The starting design is a 112-residue nanobody (VHH) directed at the small subunit of exodeoxyribonuclease 7 from Chloroflexota. The model cannot place it on the target with confidence. All structures and effects described here are computational predictions, untested by experiment.

Target sequence: MSDTSANSFDGLSFEDAYTELEKLVARLESGELTLEQSVDVFERGRGLTAYCQQLLDAASLRVDQIADDGGLSPHA

Starting nanobody: EVQLVESGGGLVQAGGSLRLSCVASGIDVELNSMAWYRQPPGNERDWVATISPSGATDADSVKGRFTVSRDNAKNTLYLQMNSLEPEDTATYYCWDLLNSIWGQGTLVTVSS

In silico complex, binder last:
Amino acid sequence: MSDTSANSFDGLSFEDAYTELEKLVARLESGELTLEQSVDVFERGRGLTAYCQQLLDAASLRVDQIADDGGLSPHA
Amino acid sequence: EVQLVESGGGLVQAGGSLRLSCVASGIDVELNSMAWYRQPPGNERDWVATISPSGATDADSVKGRFTVSRDNAKNTLYLQMNSLEPEDTATYYCWDLLNSIWGQGTLVTVSS
């Protein structure tokens, strides 16, 4: 199972996750990886992309809540 | 080429404290996202804590009791474990996200 380590992204902020994704892309572009290493890096990149999307979905939910309130939410 | 070596585990009484160390080579702990995981005997690995350039987060099960930190000069990641409970008994692993590697693990046994 290539994605058994996918949960190791727990606790990352969006900015840190994005930075890690950039590092993975740089490794793929380097030409220094074996085929097996490239597959592993690519699969981790897919997992990290999904994690980033999960964070964006949570942010989108908060924006929808603001729109439903017609602006600023009261702090009641 | 990247290596993580955990140490500091042992037998401790409930309510006690331990500090685990993870010495890294081949990466800079300051610049990478790293984590502690644990594997209780006969169980799956559980997330414990993550530290990244922007900060640290803990699993709910250890919140307020465990603190992850790093010493950039020694290229070492730490896990300070306080108020230990028998449920904290596990092999603790250091994890490097970028290279997808684990250390060998260090066993922590908490007796009541």

Residues are numbered sequentially along each chain, without an antibody numbering scheme. All changes are made in the nanobody. Each mutant is built on and compared with the reference, the best design so far, which is initially the starting sequence.

## Mutant 1

G55S+A56F+N99Y leaves predicted binding about the same. The mutant does adopt a defined pose, in which Ser55 of CDR2 hydrogen-bonds to target Asp16 and Tyr99 of CDR3 lies against target Arg27. Phe56, also in CDR2, makes no lasting contact. These interactions bring no clear gain, and the reference is unchanged.

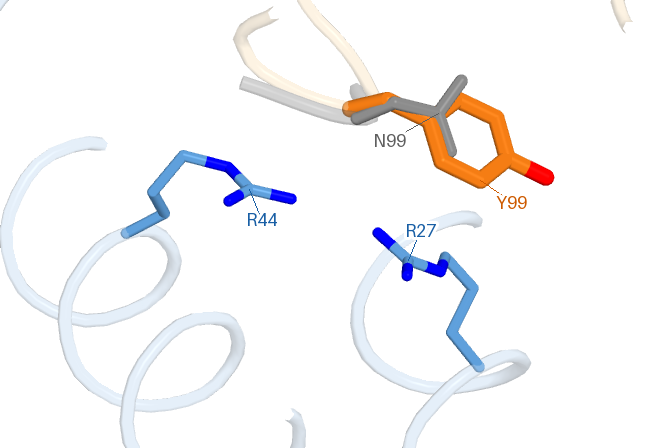
N99Y near target Arg27 and Arg44, with the old side chain in gray, the new one in orange and target residues in blue. Only one of the repeated predictions is pictured each time, with dashes for its possible hydrogen bonds; only those that persist from model to model count as bonds in the text.

## Mutant 2

G55S+S100N is level with the reference by the score. The changes add small polar groups to CDR2 and CDR3, but the nanobody still has no reliable placement, so neither can be assigned a partner.

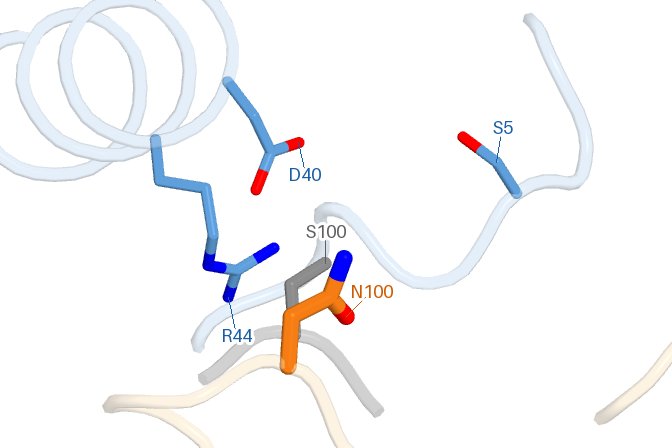
S100N with target Ser5, Asp40 and Arg44.

## Mutant 3

G55S+A56F has no appreciable effect on predicted binding. This is mutant 1 without Tyr99, and its pose is uncertain. The comparison suggests that the tyrosine helps orient the nanobody, although it does not improve the score in that setting.

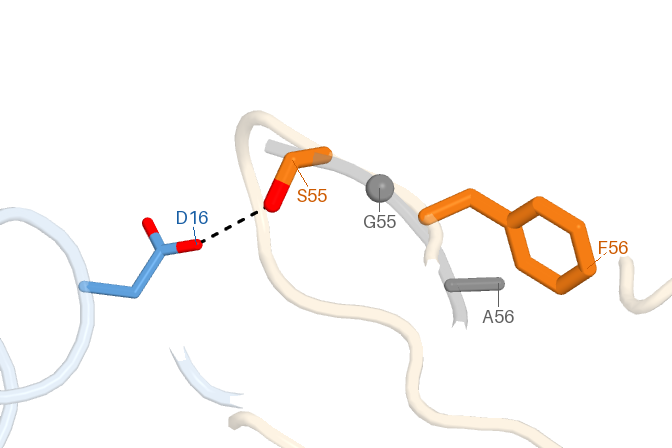
G55S and A56F with target Asp16.

## Mutant 4

T50N+A56F+N99Y is predicted to strengthen binding and becomes the reference. The nanobody now has a defined pose: Asn50 in CDR2 hydrogen-bonds to the backbone of target Asp10, Tyr99 rests on target Arg27, and Phe56 again has no consistent partner. An asparagine amide reaches farther than a threonine hydroxyl and may suit the exposed backbone of the target's N-terminal loop. Mutant 1 shares the other two changes, which points toward Asn50, but it also carries G55S, so the comparison is imperfect.

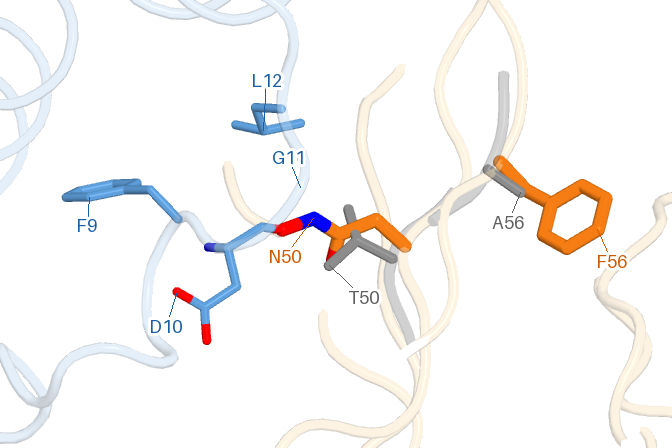
T50N and A56F with target Phe9, Asp10, Gly11 and Leu12.

## Mutant 5

P53V+G55S+S100N is inferior by the score. In the reference, Pro53 of CDR2 only grazes target Asp16, Gly55 has no regular partner, and Ser100 sits against target Arg44. The mutant cannot be placed reliably. A larger amide may fit poorly beside the arginine, but the contacts do not identify the responsible change.

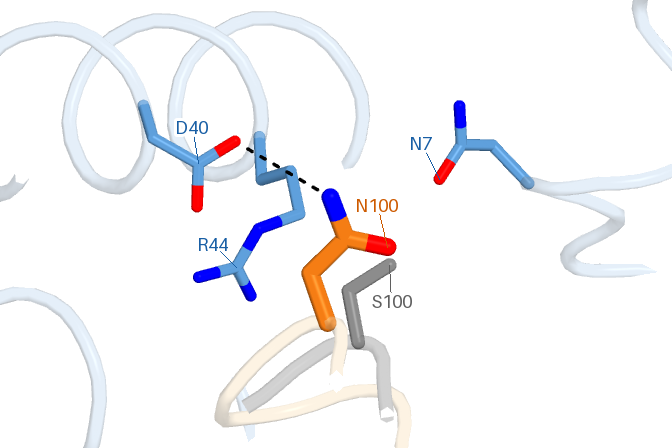
S100N with target Asn7, Asp40 and Arg44.

## Mutant 6

The CDR3 changes W95H+L97W+Y99W are predicted to weaken binding. Leu97 ordinarily fits against target Phe9 and Glu20 while its backbone hydrogen-bonds to target Arg44. Tyr99 covers target Arg27, and Trp95 just brushes target Ser8. No dependable pose remains, possibly because a rigid indole is too large for the space that Leu97 fills.

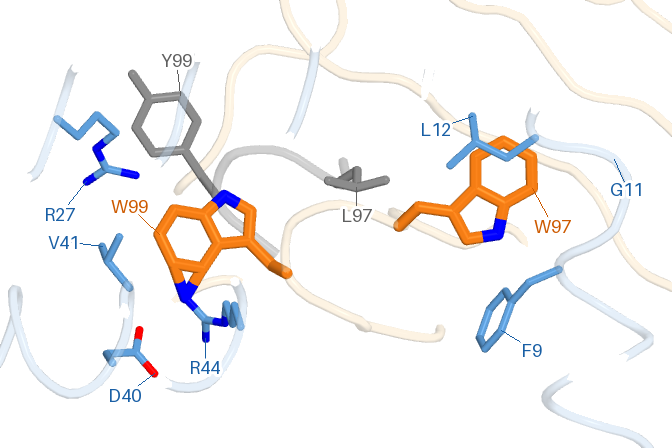
L97W and Y99W with target Phe9, Gly11, Leu12, Arg27, Asp40, Val41 and Arg44.

## Mutant 7

With L31Q+S33R+Y99R, predicted binding weakens sharply and the pose becomes uncertain. In the reference CDR1, the Leu31 backbone hydrogen-bonds to target Lys23, and Ser33 holds target Glu20 through both its hydroxyl and its backbone. Arginine complements glutamate in charge but is probably too long for such a close contact. Arg99 also puts a positive charge where tyrosine lay on target Arg27.

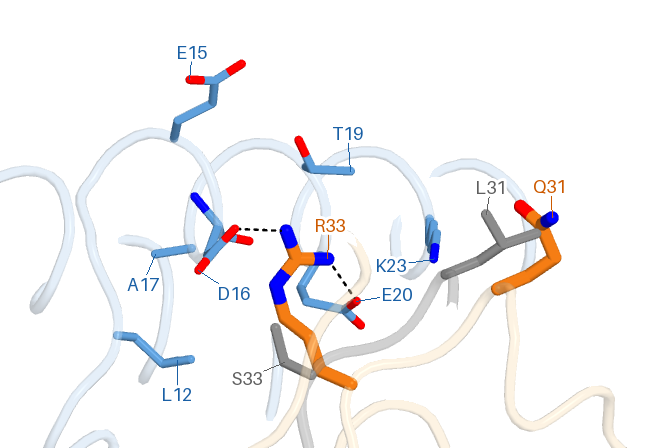
S33R and L31Q with target Leu12, Glu15, Asp16, Ala17, Thr19, Glu20 and Lys23.

## Mutant 8

L31Y+P53Y scores as inferior to the reference. Aromatic rings replace Leu31, whose backbone binds target Lys23, and Pro53, at the edge of target Asp16. The model no longer settles on a pose. The added bulk may crowd both loops against the target helix, although neither change is tested alone.

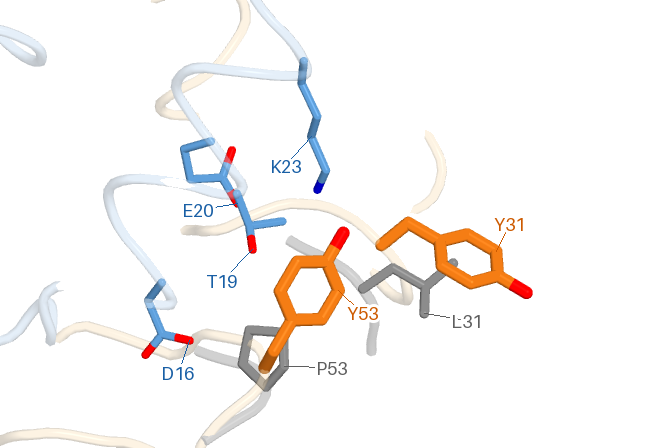
P53Y and L31Y with target Asp16, Thr19, Glu20 and Lys23.

## Mutant 9

L31Y+S54A is expected to weaken binding. Ser54 in CDR2 hydrogen-bonds to target Asp16, and alanine lacks the hydroxyl for this. That loss could explain why the placement becomes unreliable, but Tyr31, shared with mutant 8, is another possible cause.

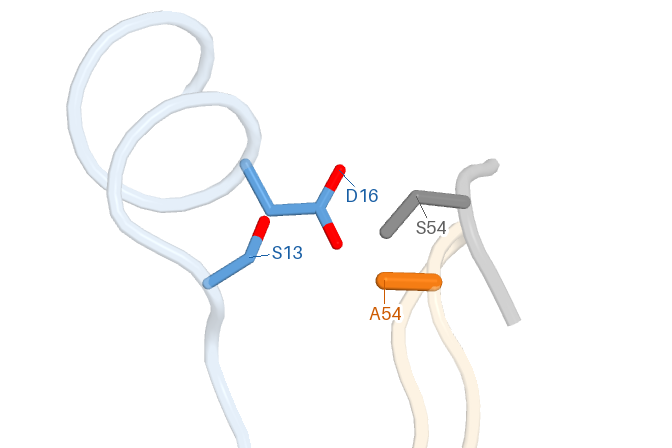
S54A with target Ser13 and Asp16.

## Mutant 10

L31D+L97Y+L98K is far inferior by the score and has no well-defined pose. In the reference, Leu98 of CDR3 nestles against target Lys23, Leu24 and Arg27, and its backbone hydrogen-bonds to target Arg27 and Arg44. Lysine would bring a positive charge into this already basic patch. Tyr97 also enlarges the side chain beside target Phe9, while Asp31 offers no evident rescue despite the nearby target Lys23.

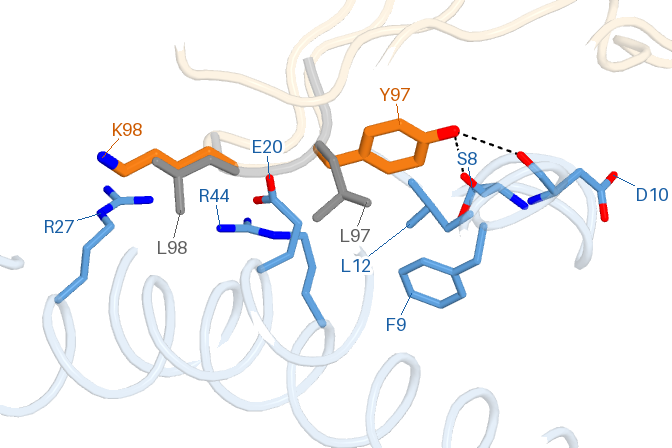
L97Y and L98K with target Ser8, Phe9, Asp10, Leu12, Glu20, Arg27 and Arg44.

## Mutant 11

S33H+P53N+W95S is predicted to weaken binding greatly, leaving the nanobody without a settled position. Pro53 and Trp95 make only marginal contacts, with target Asp16 and Ser8 respectively, whereas Ser33 is closely engaged with target Glu20. Histidine, like the earlier arginine, may be too large there. Removing the bulky Trp95 could also disturb the base of CDR3.

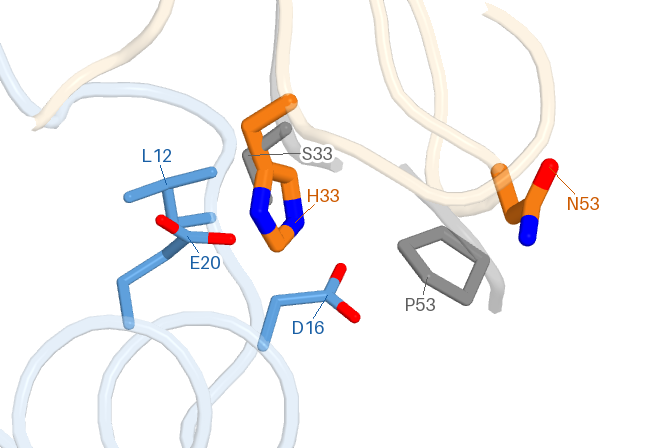
S33H and P53N with target Leu12, Asp16 and Glu20.

## Mutant 12

N50D+T57L+L98K proves markedly inferior by the score. In the reference CDR2, Asn50 and Thr57 hydrogen-bond to the backbone of target Asp10 and Gly11, respectively. Aspartate cannot donate a hydrogen bond as the amide can, and it places a negative charge near an acidic residue. Leu57 has no hydroxyl, and Lys98 again faces basic neighbours. Any of these could contribute to the loss of a reliable pose.

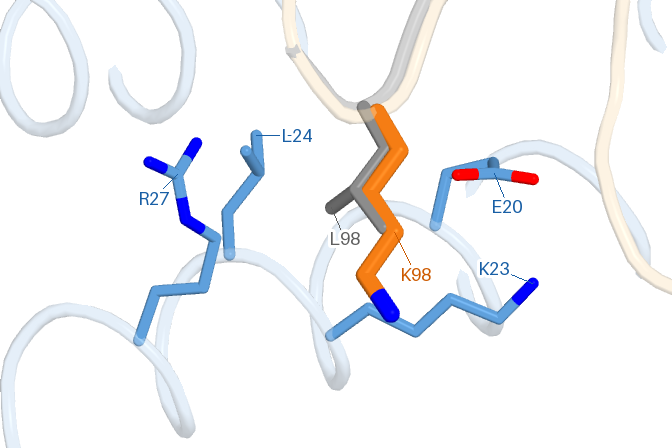
L98K, overlaid on the reference pose, with target Glu20, Lys23, Leu24 and Arg27.

## Mutant 13

For N50S+T57W+W95Q, the model predicts weaker binding and finds no convincing placement. Ser50 may be too short to reach the target Asp10 backbone as asparagine does. Trp57 puts a large ring where threonine lay close to target Gly11, and Gln95 replaces the tryptophan bordering target Ser8. Their effects cannot be separated.

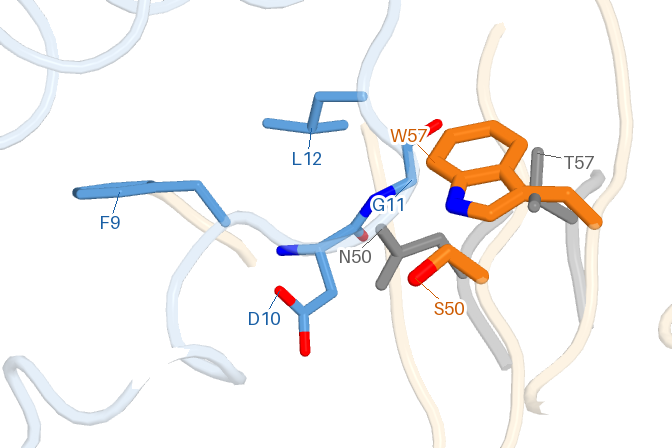
T57W and N50S, overlaid on the reference pose, with target Phe9, Asp10, Gly11 and Leu12.

## Mutant 14

S54H+L97Y is inferior by the score, and its orientation is unresolved. Histidine replaces the compact hydroxyl that binds target Asp16, and tyrosine replaces the leucine against target Phe9 and Glu20. Together with mutants 6 and 10, this suggests that position 97 accommodates aromatic rings poorly, although each case includes other changes.

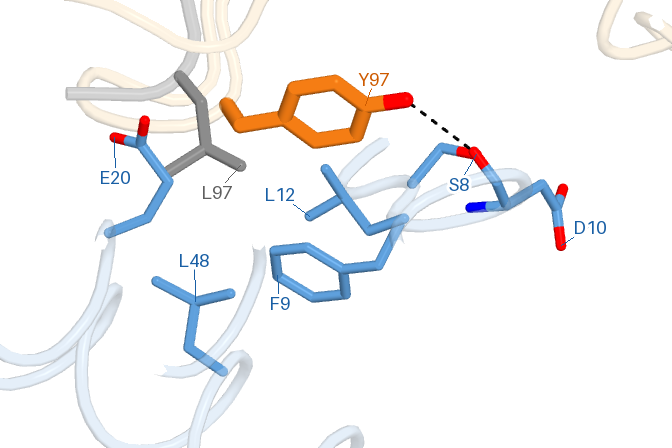
L97Y with target Ser8, Phe9, Asp10, Leu12, Glu20 and Leu48.

## Mutant 15

S52I+Y99Q+S100W is predicted to weaken binding substantially. Ser52 in CDR2 lies against target Asp16 and hydrogen-bonds to it, which an isoleucine side chain cannot do. Gln99 gives up the flat ring on target Arg27, and Trp100 adds considerable bulk beside target Arg44. The pose is no longer defined, plausibly because both loops are disturbed at once.

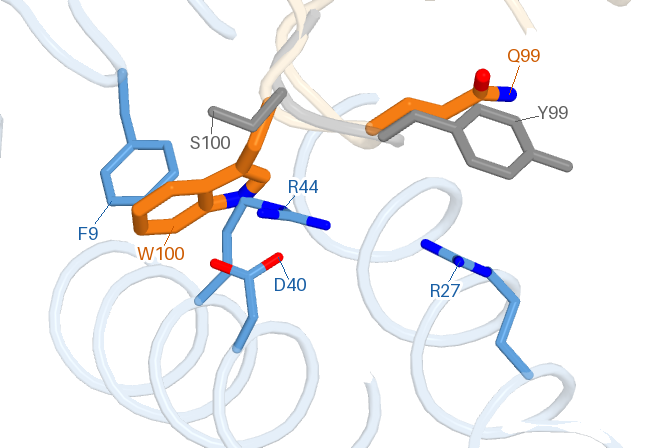
S100W and Y99Q, overlaid on the reference pose, with target Phe9, Arg27, Asp40 and Arg44.

## Mutant 16

S54T+G55S+T57G is superior by the score and is carried forward as the reference. Thr54 keeps the hydroxyl bond to target Asp16, adds a backbone bond to it, and also reaches target Ser13. Where Gly55 had no steady partner, Ser55 binds target Asp16 through side chain and backbone, hydrogen-bonds to the backbone of target Gly11 and Ser13, and fits against target Leu12 and Ser13.

In exchange, Gly57 loses the threonine's bond to target Gly11 and only skims the loop, and Ser52 no longer hydrogen-bonds to target Asp16. The denser network around the aspartate probably outweighs these losses. G55S brought no gain in earlier combinations, so any benefit may depend on its neighbours.

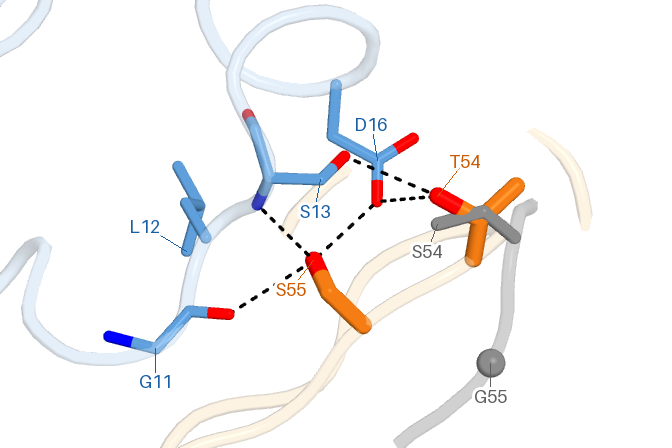
G55S and S54T with target Gly11, Leu12, Ser13 and Asp16.

## Mutant 17

S52Y+S55H+W95A causes a large drop in predicted binding, and the pose becomes unreliable. Two rings replace serines that sit tightly against target Asp16, and His55 is unlikely to reproduce the short hydrogen bonds of Ser55. Ala95 also removes a tryptophan that lightly contacts target Arg44. Crowding in CDR2 is a reasonable, though unproven, explanation.

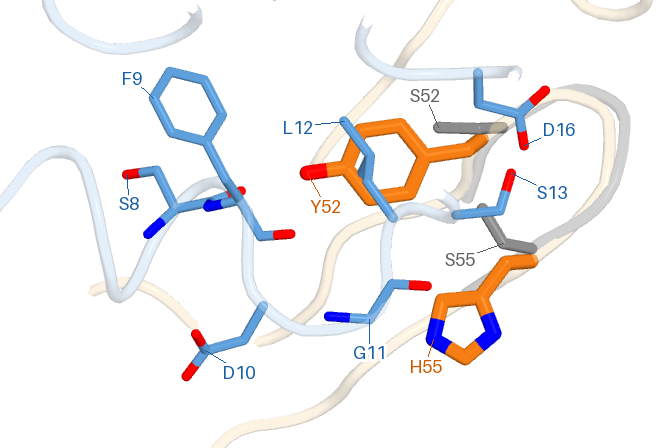
S55H and S52Y, overlaid on the reference pose, with target residues Ser8 through Ser13 and Asp16.

## Mutant 18

N32Y+S33I+S100T is predicted to weaken binding. In the reference CDR1, Asn32 hydrogen-bonds to target Lys23 and Ser33 to target Glu20. Tyrosine changes the reach of the first residue and isoleucine removes the hydroxyl of the second, while Thr100 adds a methyl group beside target Arg44. The mutant has no secure placement, consistent with a preference for compact polar residues along this helix.

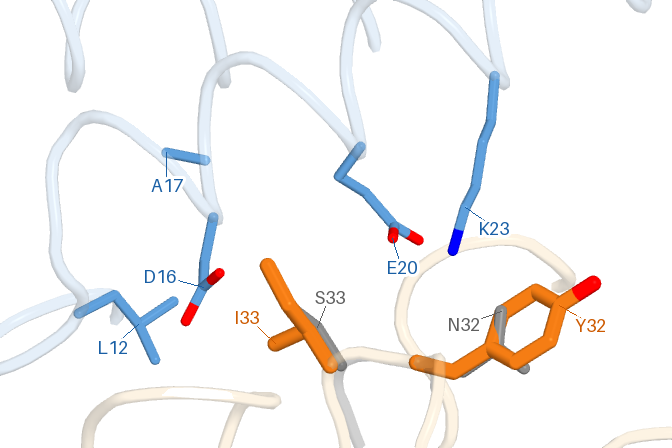
S33I and N32Y with target Leu12, Asp16, Ala17, Glu20 and Lys23.

## Mutant 19

P53V+D58V is far superior by the score and becomes the reference. The contacts of these CDR2 residues do not explain the gain: Val53 touches target Asp16 less than proline did, and position 58 has no persistent partner before or after.

Elsewhere, framework Tyr37 gains a hydrogen bond to the target Ser8 backbone, and Asn50 settles against target Phe9 and Leu12. Three contacts with the target are lost: Trp47 with Asn7, Thr54 with Ser13, and Ser55 with the Gly11 backbone. Removing a proline and a negative charge may let CDR2 reseat on this acidic surface. However, P53V was also part of the inferior mutant 5, and D58V is never tested alone, so neither can take the credit.

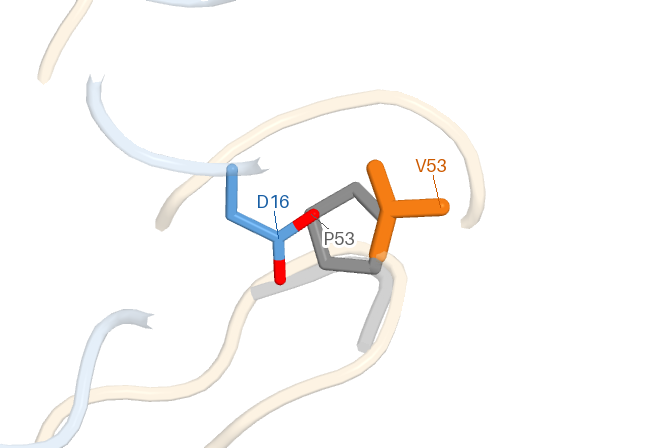
P53V with target Asp16.

## Final design

Mutant 19 is the best design overall. It carries T50N+P53V+S54T+G55S+A56F+T57G+D58V+N99Y, has a confidently modelled interface, and is predicted to bind far more strongly than the starting nanobody.

Final sequence: EVQLVESGGGLVQAGGSLRLSCVASGIDVELNSMAWYRQPPGNERDWVANISVTSFGVADSVKGRFTVSRDNAKNTLYLQMNSLEPEDTATYYCWDLLYSIWGQGTLVTVSS

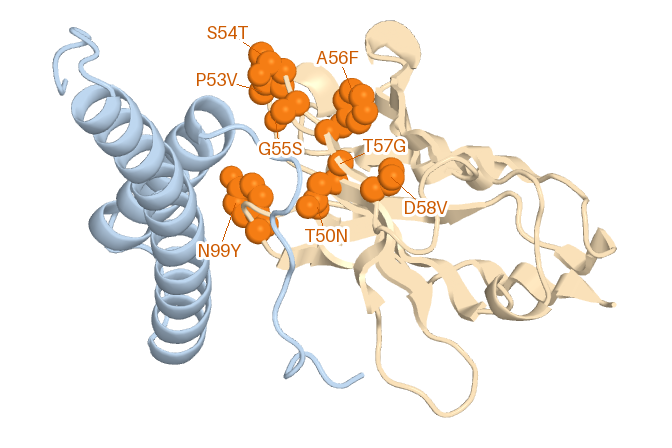
The final complex, with the target in pale blue, the nanobody in pale orange and side chains that differ from the start as orange spheres.

## What the predictions favor

Along the target's acidic helix face, the predictions favor small polar side chains. Nanobody Ser52, Thr54 and Ser55 surround target Asp16, Ser33 binds target Glu20, and Asn32 and the Leu31 backbone bind target Lys23.

The target's N-terminal loop appears to suit a neutral amide at position 50, which hydrogen-bonds to the backbone of target Ser8 and Asp10. The framework extends this contact: Tyr37 binds target Asn7 and Ser8, Trp47 lies on target Ser8 and Asp10, Glu44 binds target Ser5, and Arg45 forms a salt bridge with target Asp3.

In CDR3, the predictions favor leucines at 97 and 98, which together cover target Phe9, Leu24 and neighbouring long side chains while their backbones bind target Arg27 and Arg44. Tyr99 rests on target Arg27, and Trp95 and a small Ser100 flank target Arg44.

Features to avoid are bulky replacements for the hydroxyl residues facing target Asp16 and Glu20, aromatic rings at 31 and 97, positive charge at 98 and 99, negative charge at 50, and loss of Trp95. Because every mutant combines several changes, these preferences are inferences from combinations rather than isolated effects.